Student: The target is an acetyltransferase (GNAT) family protein from Streptomycetaceae: MTLDPLTAAPDDALLAEITGVYASNPDFHRISGDFPDPHDVRPEQVAASLNAELVQPTAEFLLAREDGVLVGVAATLGEHPDPIDPYPWLGLLLVHGDHRRQGHGRRIVALVEERFRAAGRDGLRLAVLDGNTAALAFWRAQGYRVIDHRPDRQQFRPCSVFHKEL

The starting binder is: MKELEKKLGPEVYLKKEIVGKTKKGKKKKVKYTLTNYFRDKDGKEYSIEVSSIMEEGDTYKELELIFKLKKKLKEFAKKNNIKIN

The predicted pose of the binder on its target:
Amino acid sequence: MTLDPLTAAPDDALLAEITGVYASNPDFHRISGDFPDPHDVRPEQVAASLNAELVQPTAEFLLAREDGVLVGVAATLGEHPDPIDPYPWLGLLLVHGDHRRQGHGRRIVALVEERFRAAGRDGLRLAVLDGNTAALAFWRAQGYRVIDHRPDRQQFRPCSVFHKEL
Amino acid sequence: MKELEKKLGPEVYLKKEIVGKTKKGKKKKVKYTLTNYFRDKDGKEYSIEVSSIMEEGDTYKELELIFKLKKKLKEFAKKNNIKIN
Repeated sequence: MTLDPLTAAPDDALLAEITGVYASNPDFHRISGDFPDPHDVRPEQVAASLNAELVQPTAEFLLAREDGVLVGVAATLGEHPDPIDPYPWLGLLLVHGDHRRQGHGRRIVALVEERFRAAGRDGLRLAVLDGNTAALAFWRAQGYRVIDHRPDRQQFRPCSVFHKEL
Repeated sequence: MKELEKKLGPEVYLKKEIVGKTKKGKKKKVKYTLTNYFRDKDGKEYSIEVSSIMEEGDTYKELELIFKLKKKLKEFAKKNNIKIN
């Protein structure tokens, strides 16, 4: 598995691949509410989501490939906007729906962690909506622990904040 | 629209200026400007700015401008021996 950052605005073909990963995750979008129709995710909506993810200078969008196939994506933030928080954050992890239950999520997380460890970072944080019980279980299995409970910034829904030492 | 918490990194400001429109369409032309303000560990301030003229709502052109900012920031950091986390 390779994990590489998006280094330029995606062309139409790459944007279609990324859109395929988003569109294959309707249950995630139904829970998150980030897309108006979880079953009709379109490339222009994904481009707008990338704008929002990537506007921060230390934000990256990472492409996970296995045998040339885009199997997942991750969005990371090197510098949290709250100056009290000195840790990097994982803002998004999606595994392509056709490639689930093959350990790709765990492998992507391991590669993200190594990327930050190699950059000298001491920990990694993320937030999970409390209603997303599968994600809560997943992150606990990766060795993350809950350190705080906060509402999400956009819809004020209850979230668990996870932390792992690197 | 100014957020004042400055470190080397996160402060990006958006400016959108209507600069025209198509005479036969209802689309506006906008100058979209992204400015990143940051400080080094000694408190010295820096700014990096990119701009582009585009049709309002062109999400692909907006994304291209974001990557132009990121490229300029990396080049600036390398030239000035500044580490960006």

Tutor: All structures and binding outcomes here come from computation, not measurement.

Student: What does Phe67→Leu + Lys70→Tyr do to the binder? Phe67 rests against target residues Leu6 through Ala9 and Leu54. Lys70 hydrogen-bonds to the target backbone at Leu54, Gln56, Pro57 and Ala59.

Tutor: The pair is predicted to be very harmful, and no reliable binding pose emerges. Leucine offers less surface, and tyrosine cannot reproduce lysine's several hydrogen bonds, so either could be responsible. The starting design remains our reference.

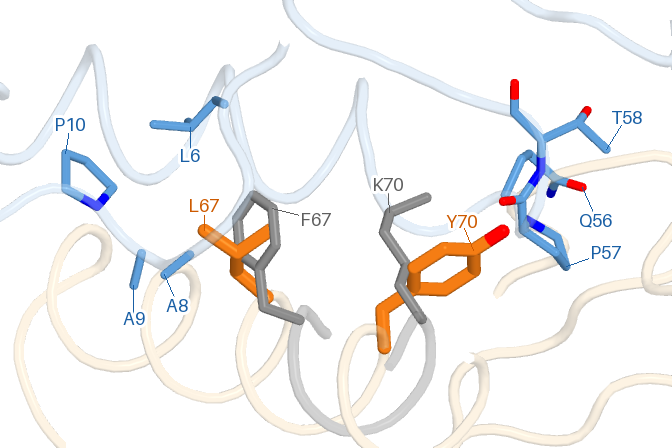
Phe67→Leu + Lys70→Tyr laid onto the earlier pose near target Leu6, Ala9 and Pro57, with old side chains gray, new ones orange and target residues blue. Each close-up shows one of several predicted models, with close polar atoms joined by dashes; a bond that most other predictions lack is treated as absent in the text.

Student: And Asn36→Tyr? This strand residue touches the target's Pro57.

Tutor: That is superior by the score and becomes the reference. Tyrosine keeps the Pro57 contact and hydrogen-bonds to the target's Val55 backbone, probably because its hydroxyl reaches farther than asparagine's amide.

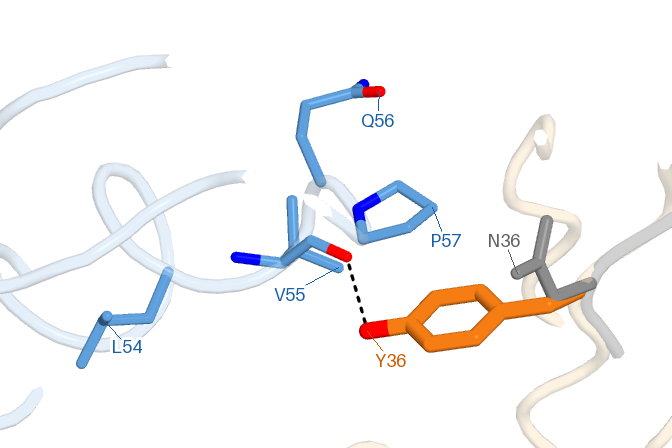
Asn36→Tyr beside target Val55 and Pro57.

Student: In the binder's helix, Ile66 lies against target Asn51, Leu54 and Val55. What about Ile66→Thr?

Tutor: It is predicted to be harmless, without improving on the reference. Threonine still meets Leu54 and Val55 and hydrogen-bonds to Asn51, perhaps offsetting the backbone hydrogen bonds to Asn51 lost at binder Thr59 and Leu63.

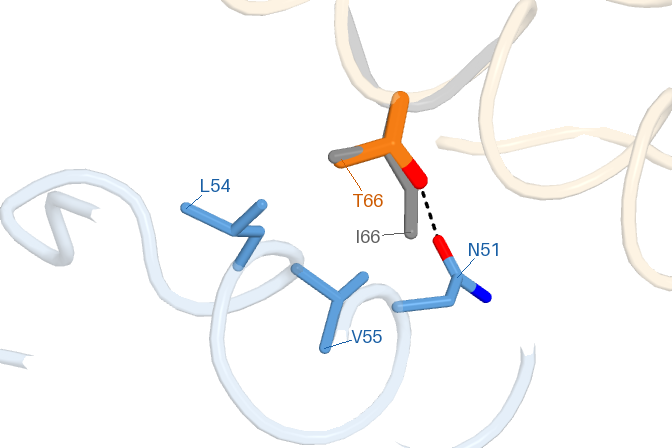
Ile66→Thr with target Asn51, Leu54 and Val55.

Student: How does Phe67→Trp + Leu73→Met fare? Phe67 covers the target's Leu6 patch, and Leu73 touches its Pro57.

Tutor: The variant is far inferior by the score. Both replacements keep the same partners, so the contacts don't explain it. Tryptophan may fit awkwardly, but this pair cannot isolate that.

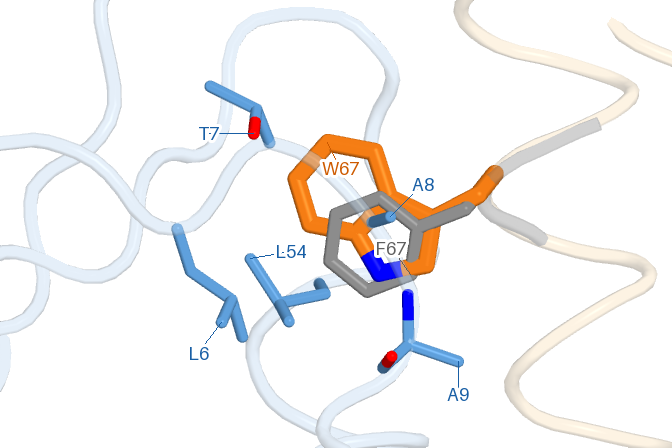
Phe67→Trp against target Leu6 through Ala9 and Leu54.

Student: Take Thr59→Ser + Glu62→Met. Thr59 contacts target Ala48, and both Glu62 and the Thr59 backbone hydrogen-bond to target Asn51.

Tutor: Together they are predicted to be helpful, giving a new reference. Ser59 adds target Ala47, and Met62 trades the hydrogen bond for packing against Asn51. Binder Tyr60 shifts from target Ala9 and Pro10 to Leu15, Glu44 and Ala47. A closer fit along the target helix may explain the gain, though neither edit can be credited alone.

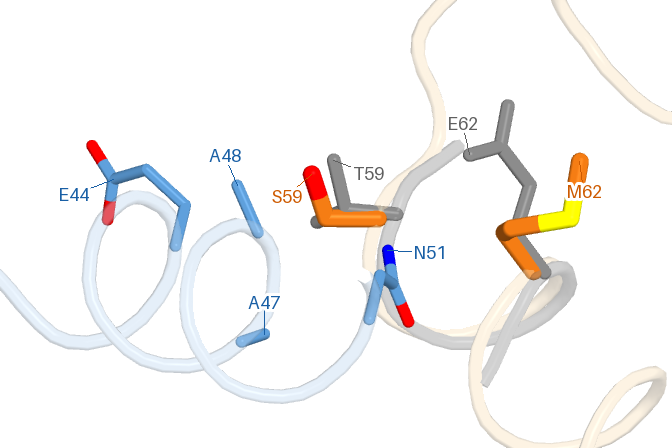
Thr59→Ser + Glu62→Met near target Ala47, Ala48 and Asn51.

Student: Leu63 nestles among target Ala9, Pro10, Leu50 and Asn51. What happens with Leu63→Phe?

Tutor: By the score it is inferior. The ring reaches target Leu6, Ala47 and Leu54 but loses Asn51, and binder Tyr36 loses its hydrogen bond to Val55. The extra bulk probably displaces the binder.

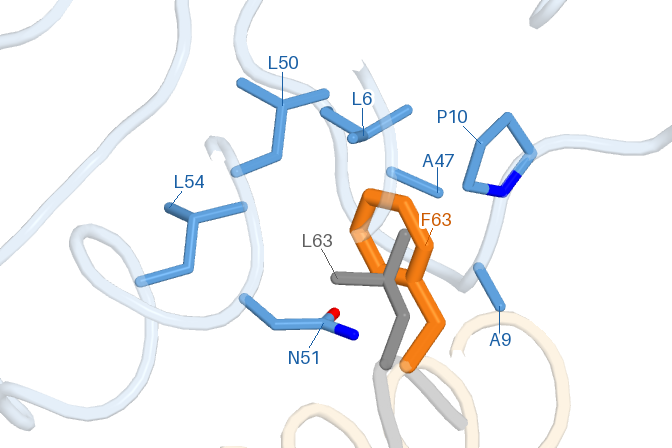
Leu63→Phe among target Ala9, Pro10, Leu50 and Asn51.

Student: What of Tyr36→Met? In the reference, Tyr36 bonds to the target's Val55 backbone and lies against Gln56 and Pro57.

Tutor: The prediction is that it is harmful. Of those partners methionine retains only Pro57, and lacking a hydrogen-bond donor in its side chain is a likely cost.

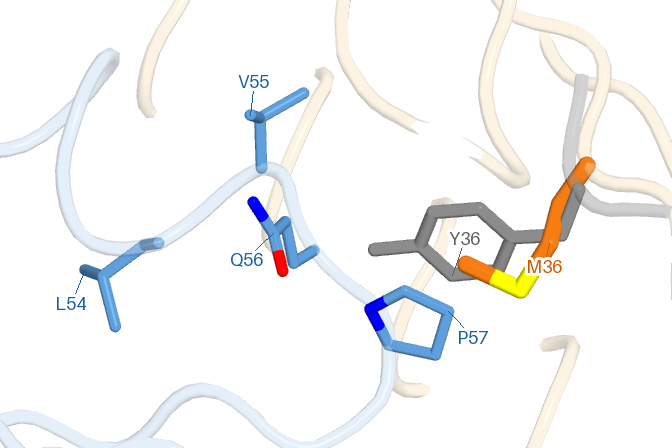
Tyr36→Met beside target Val55, Gln56 and Pro57.

Student: Suppose we take Phe67→Lys, replacing the ring that meets target Leu6 through Ala9 and Leu54.

Tutor: It is predicted to be very harmful, leaving no dependable pose. A charged group presumably suits this largely nonpolar patch poorly.

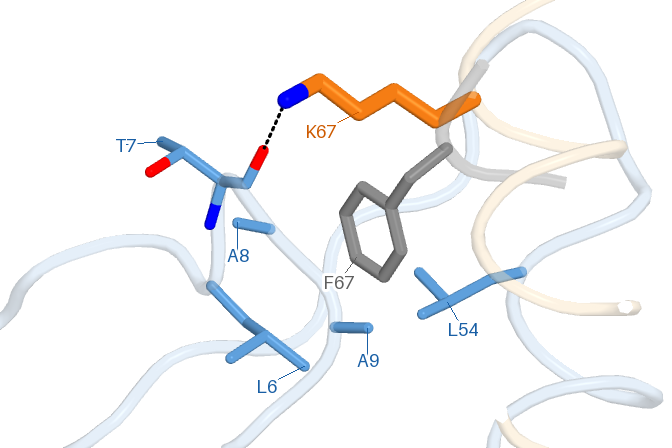
Phe67→Lys near target Leu6, Ala9 and Leu54.

Student: And Val12→Ile + Tyr36→His? Both strand residues touch target Gln56 and Pro57, and Tyr36 bonds to Val55.

Tutor: This variant is inferior by the score. Ile12 moves to Val55, while His36 keeps only Pro57. Histidine may be too short for the hydrogen bond, although isoleucine could also contribute.

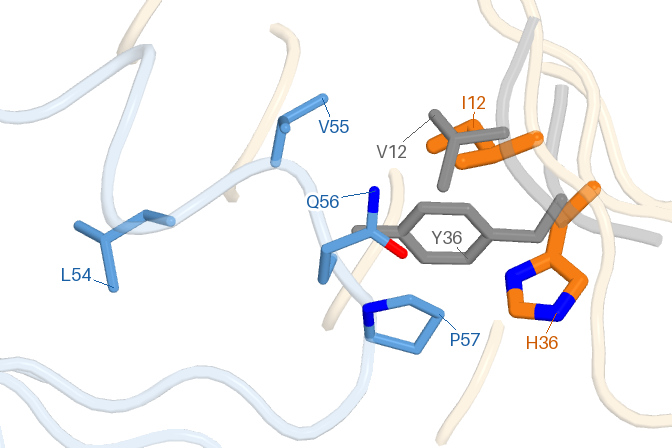
Val12→Ile + Tyr36→His around target Val55, Gln56 and Pro57.

Student: How about Tyr37→Lys + Tyr60→Ile? Tyr37 has no consistent target partner, while Tyr60 meets target Leu15, Glu44 and Ala47.

Tutor: They are predicted to be harmless, and the reference stands. Lys37 also has no regular partner, and Ile60 keeps just Leu15, suggesting that Tyr60's other contacts are dispensable.

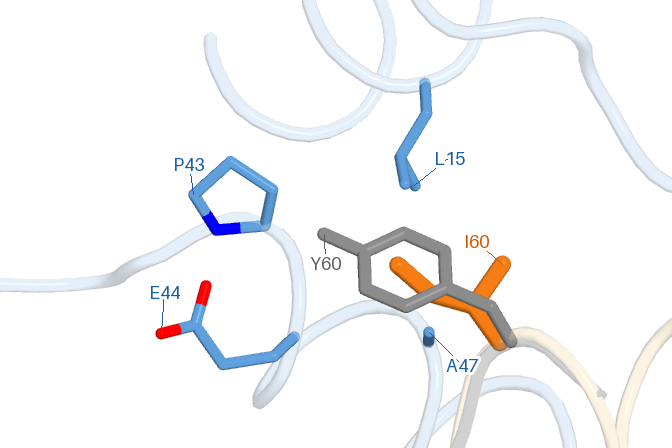
Tyr60→Ile near target Leu15, Glu44 and Ala47.

Student: What does Leu63→Tyr do where leucine meets target Ala9, Pro10, Leu50 and Asn51?

Tutor: It comes out far inferior by the score, with no trustworthy pose. Tyrosine probably combines phenylalanine's crowding with a hydroxyl that is costly to bury.

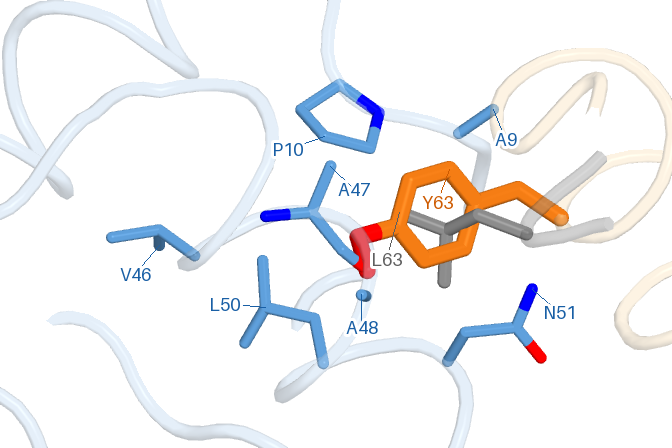
Leu63→Tyr near target Ala9, Pro10, Leu50 and Asn51.

Student: Consider Tyr36→Phe + Asn85→Gln. Tyr36 has its bond to target Val55, while Asn85 only grazes target Thr58, Gly78, Glu79 and Arg121.

Tutor: The combination is predicted to be harmful. Phe36 keeps Pro57 but loses Gln56 and the hydrogen bond, and Gln85 just brushes Thr58. The missing hydroxyl is the likelier cause, consistent with the methionine and histidine variants.

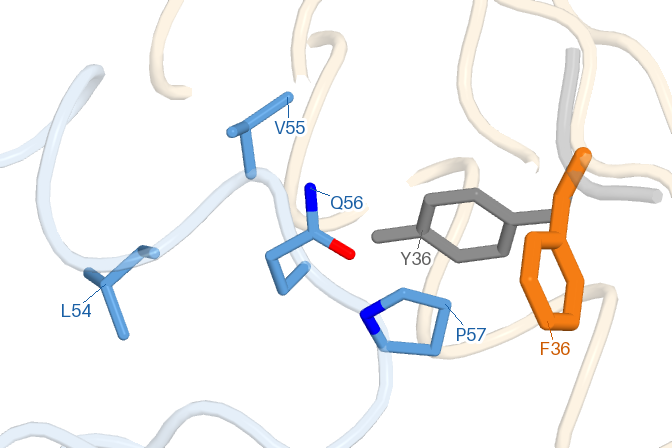
Tyr36→Phe beside target Val55, Gln56 and Pro57.

Student: And Leu63→Gly + Leu73→Met? These leucines contact the target's Ala9 and Leu50 region and its Pro57, respectively.

Tutor: The score is about level, so the reference stays. Gly63 scarcely meets Ala9 and Asn51, while Met73 keeps Pro57. Binder Leu8 and Tyr36 gain packing on target Val55, which may compensate. Tolerance of Met73 here also points toward Trp67 as the earlier problem.

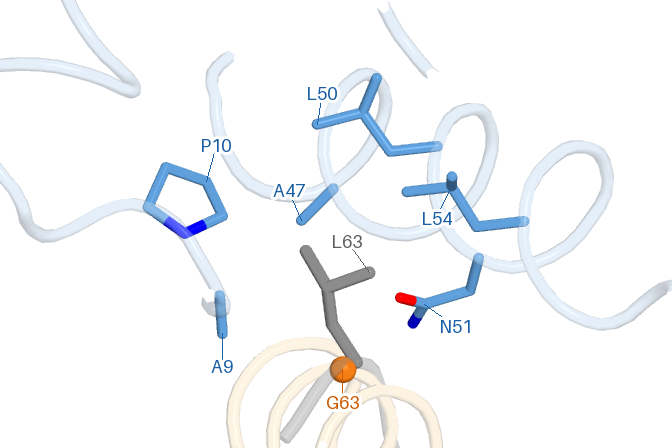
Leu63→Gly near target Ala9, Leu50 and Asn51.

Student: What about Leu34→Ser + Leu63→Val? Leu34 skims target Val55, and Leu63 sits between target Ala9, Pro10, Leu50 and Asn51.

Tutor: That pair is inferior by the score. Ser34 has no lasting contact, and Val63 meets Ala9 and Ala47 while keeping the backbone bond to Asn51. Binder Met62 loses Asn51, and Ile66 loses Val55. Since glycine is tolerated at 63, smaller size alone is an unlikely explanation. Valine's branching or Ser34 may matter.

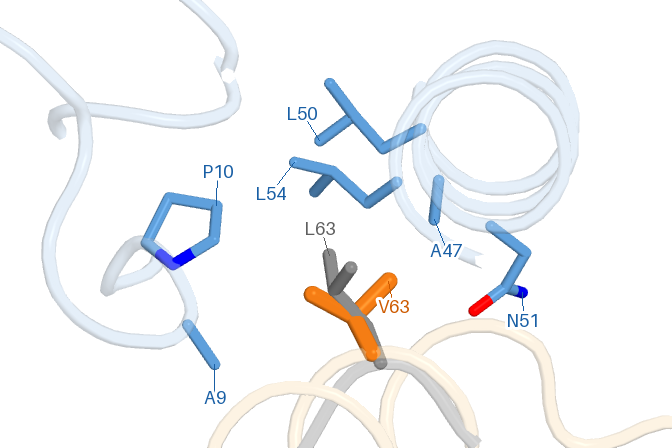
Leu63→Val among target Ala9, Ala47, Leu50 and Asn51.

Student: The backbone of binder Leu8 hydrogen-bonds to target Gln56. How does Leu8→Tyr fare?

Tutor: It is predicted to be harmless, with no gain on the reference. Tyr8 has no persistent contact, and binder Tyr60 returns to target Ala9 and Pro10. The lost bond seems to matter little.

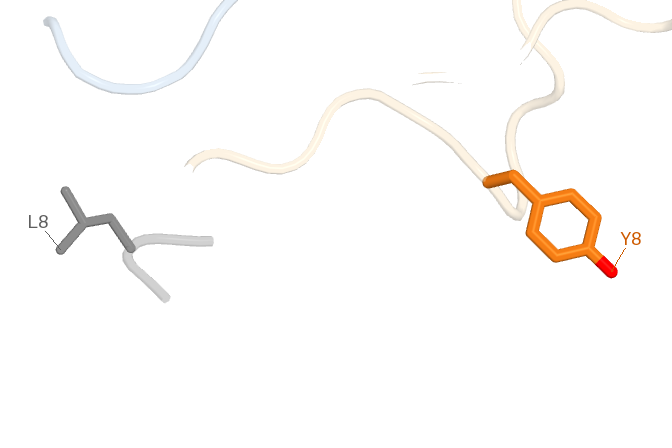
Leu8→Tyr with the old binder laid onto the new pose and no target residue close enough to draw.

Student: And Gly9→Arg? This binder glycine hardly reaches target Gln56.

Tutor: The score is essentially unchanged, as is the reference. Arginine forms a salt bridge with target Glu79, hydrogen-bonds to the His80 and Pro81 backbone, and touches Pro83. Binder Val12 loses Gln56 and Pro57, however, which may cancel the benefit.

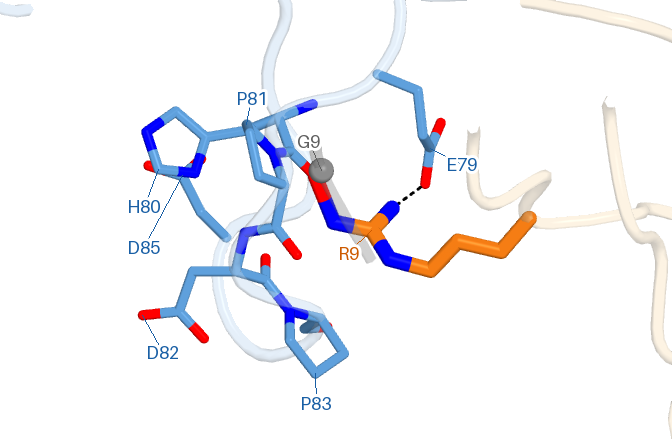
Gly9→Arg near target Glu79, His80, Pro81 and Pro83, with the old binder laid onto the new pose.

Student: What does Tyr60→Leu do to a residue touching target Leu15, Glu44 and Ala47?

Tutor: The edit is predicted to be harmless and isn't carried forward. Leucine only brushes target Ala9, Pro10 and Ala47, again suggesting that this position contributes little.

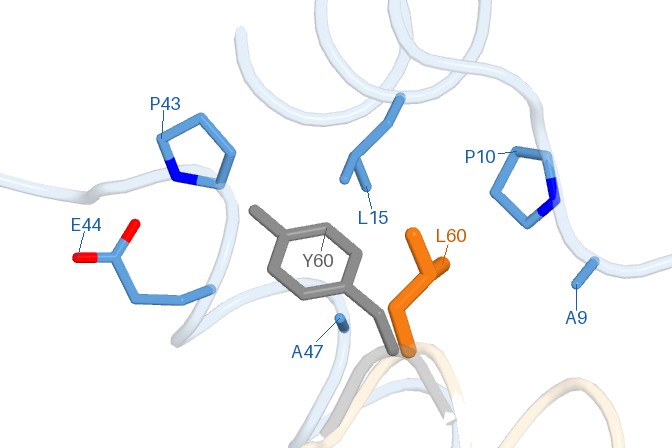
Tyr60→Leu near target Ala9, Pro10, Leu15 and Ala47.

Student: How about Val12→Ile + Leu63→Phe? Val12 contacts target Gln56 and Pro57, and Leu63 contacts target Ala9, Pro10, Leu50 and Asn51.

Tutor: By the score it is far inferior. Ile12 swaps Gln56 for Val55, Phe63 adds Ala47, and binder Tyr36 again loses its hydrogen bond. The drop exceeds that of Phe63 alone, so isoleucine probably worsens the fit.

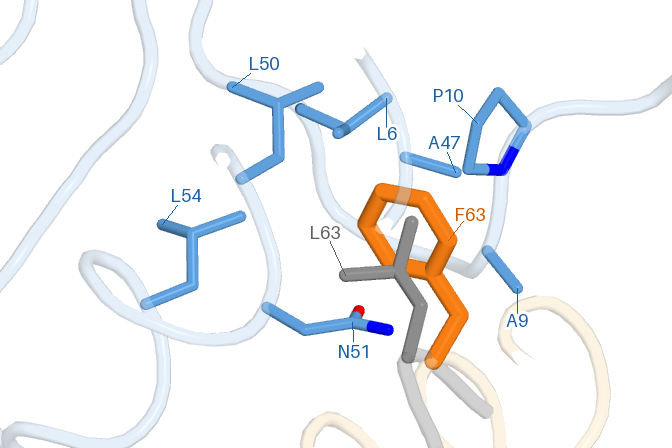
Leu63→Phe among target Ala9, Pro10, Ala47, Leu50 and Asn51.

Student: Which design is best overall?

Tutor: The one carrying Asn36→Tyr + Thr59→Ser + Glu62→Met. It is far superior to the start by the score, with a confidently predicted interface: MKELEKKLGPEVYLKKEIVGKTKKGKKKKVKYTLTYYFRDKDGKEYSIEVSSIMEEGDSYKMLELIFKLKKKLKEFAKKNNIKIN

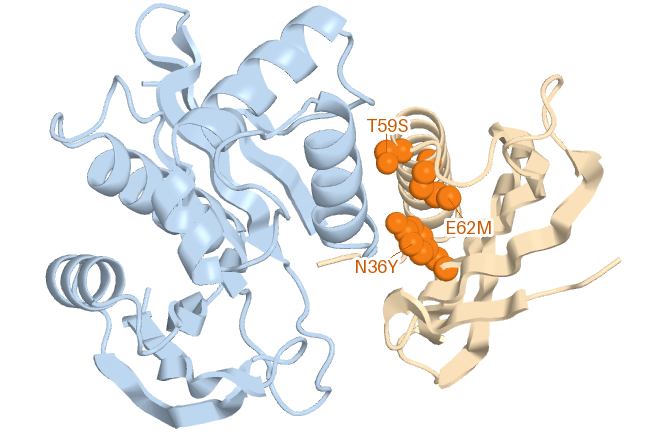
The whole final complex, with the target pale blue, the binder pale orange and side chains that differ from the start as orange spheres.

Student: So what does this target want from a binder?

Tutor: The predictions favor phenylalanine at binder position 67, covering target Leu6 through Ala9 and Leu54, and tyrosine at 36, reaching the target's Val55 backbone while resting on Pro57. Lys70 appears worth keeping for its hydrogen bonds to the target backbone, though it is never changed alone. Ser59 and Met62 are favored as a pair along target Ala47, Ala48 and Asn51, with leucine at 63 and valine at 12.

Binder positions 8, 9, 37, 60, 66 and 73 look more forgiving. The predictions argue against a positive charge and probably extra bulk at 67, aromatic rings at 63, and replacements that sacrifice Tyr36's hydrogen bond.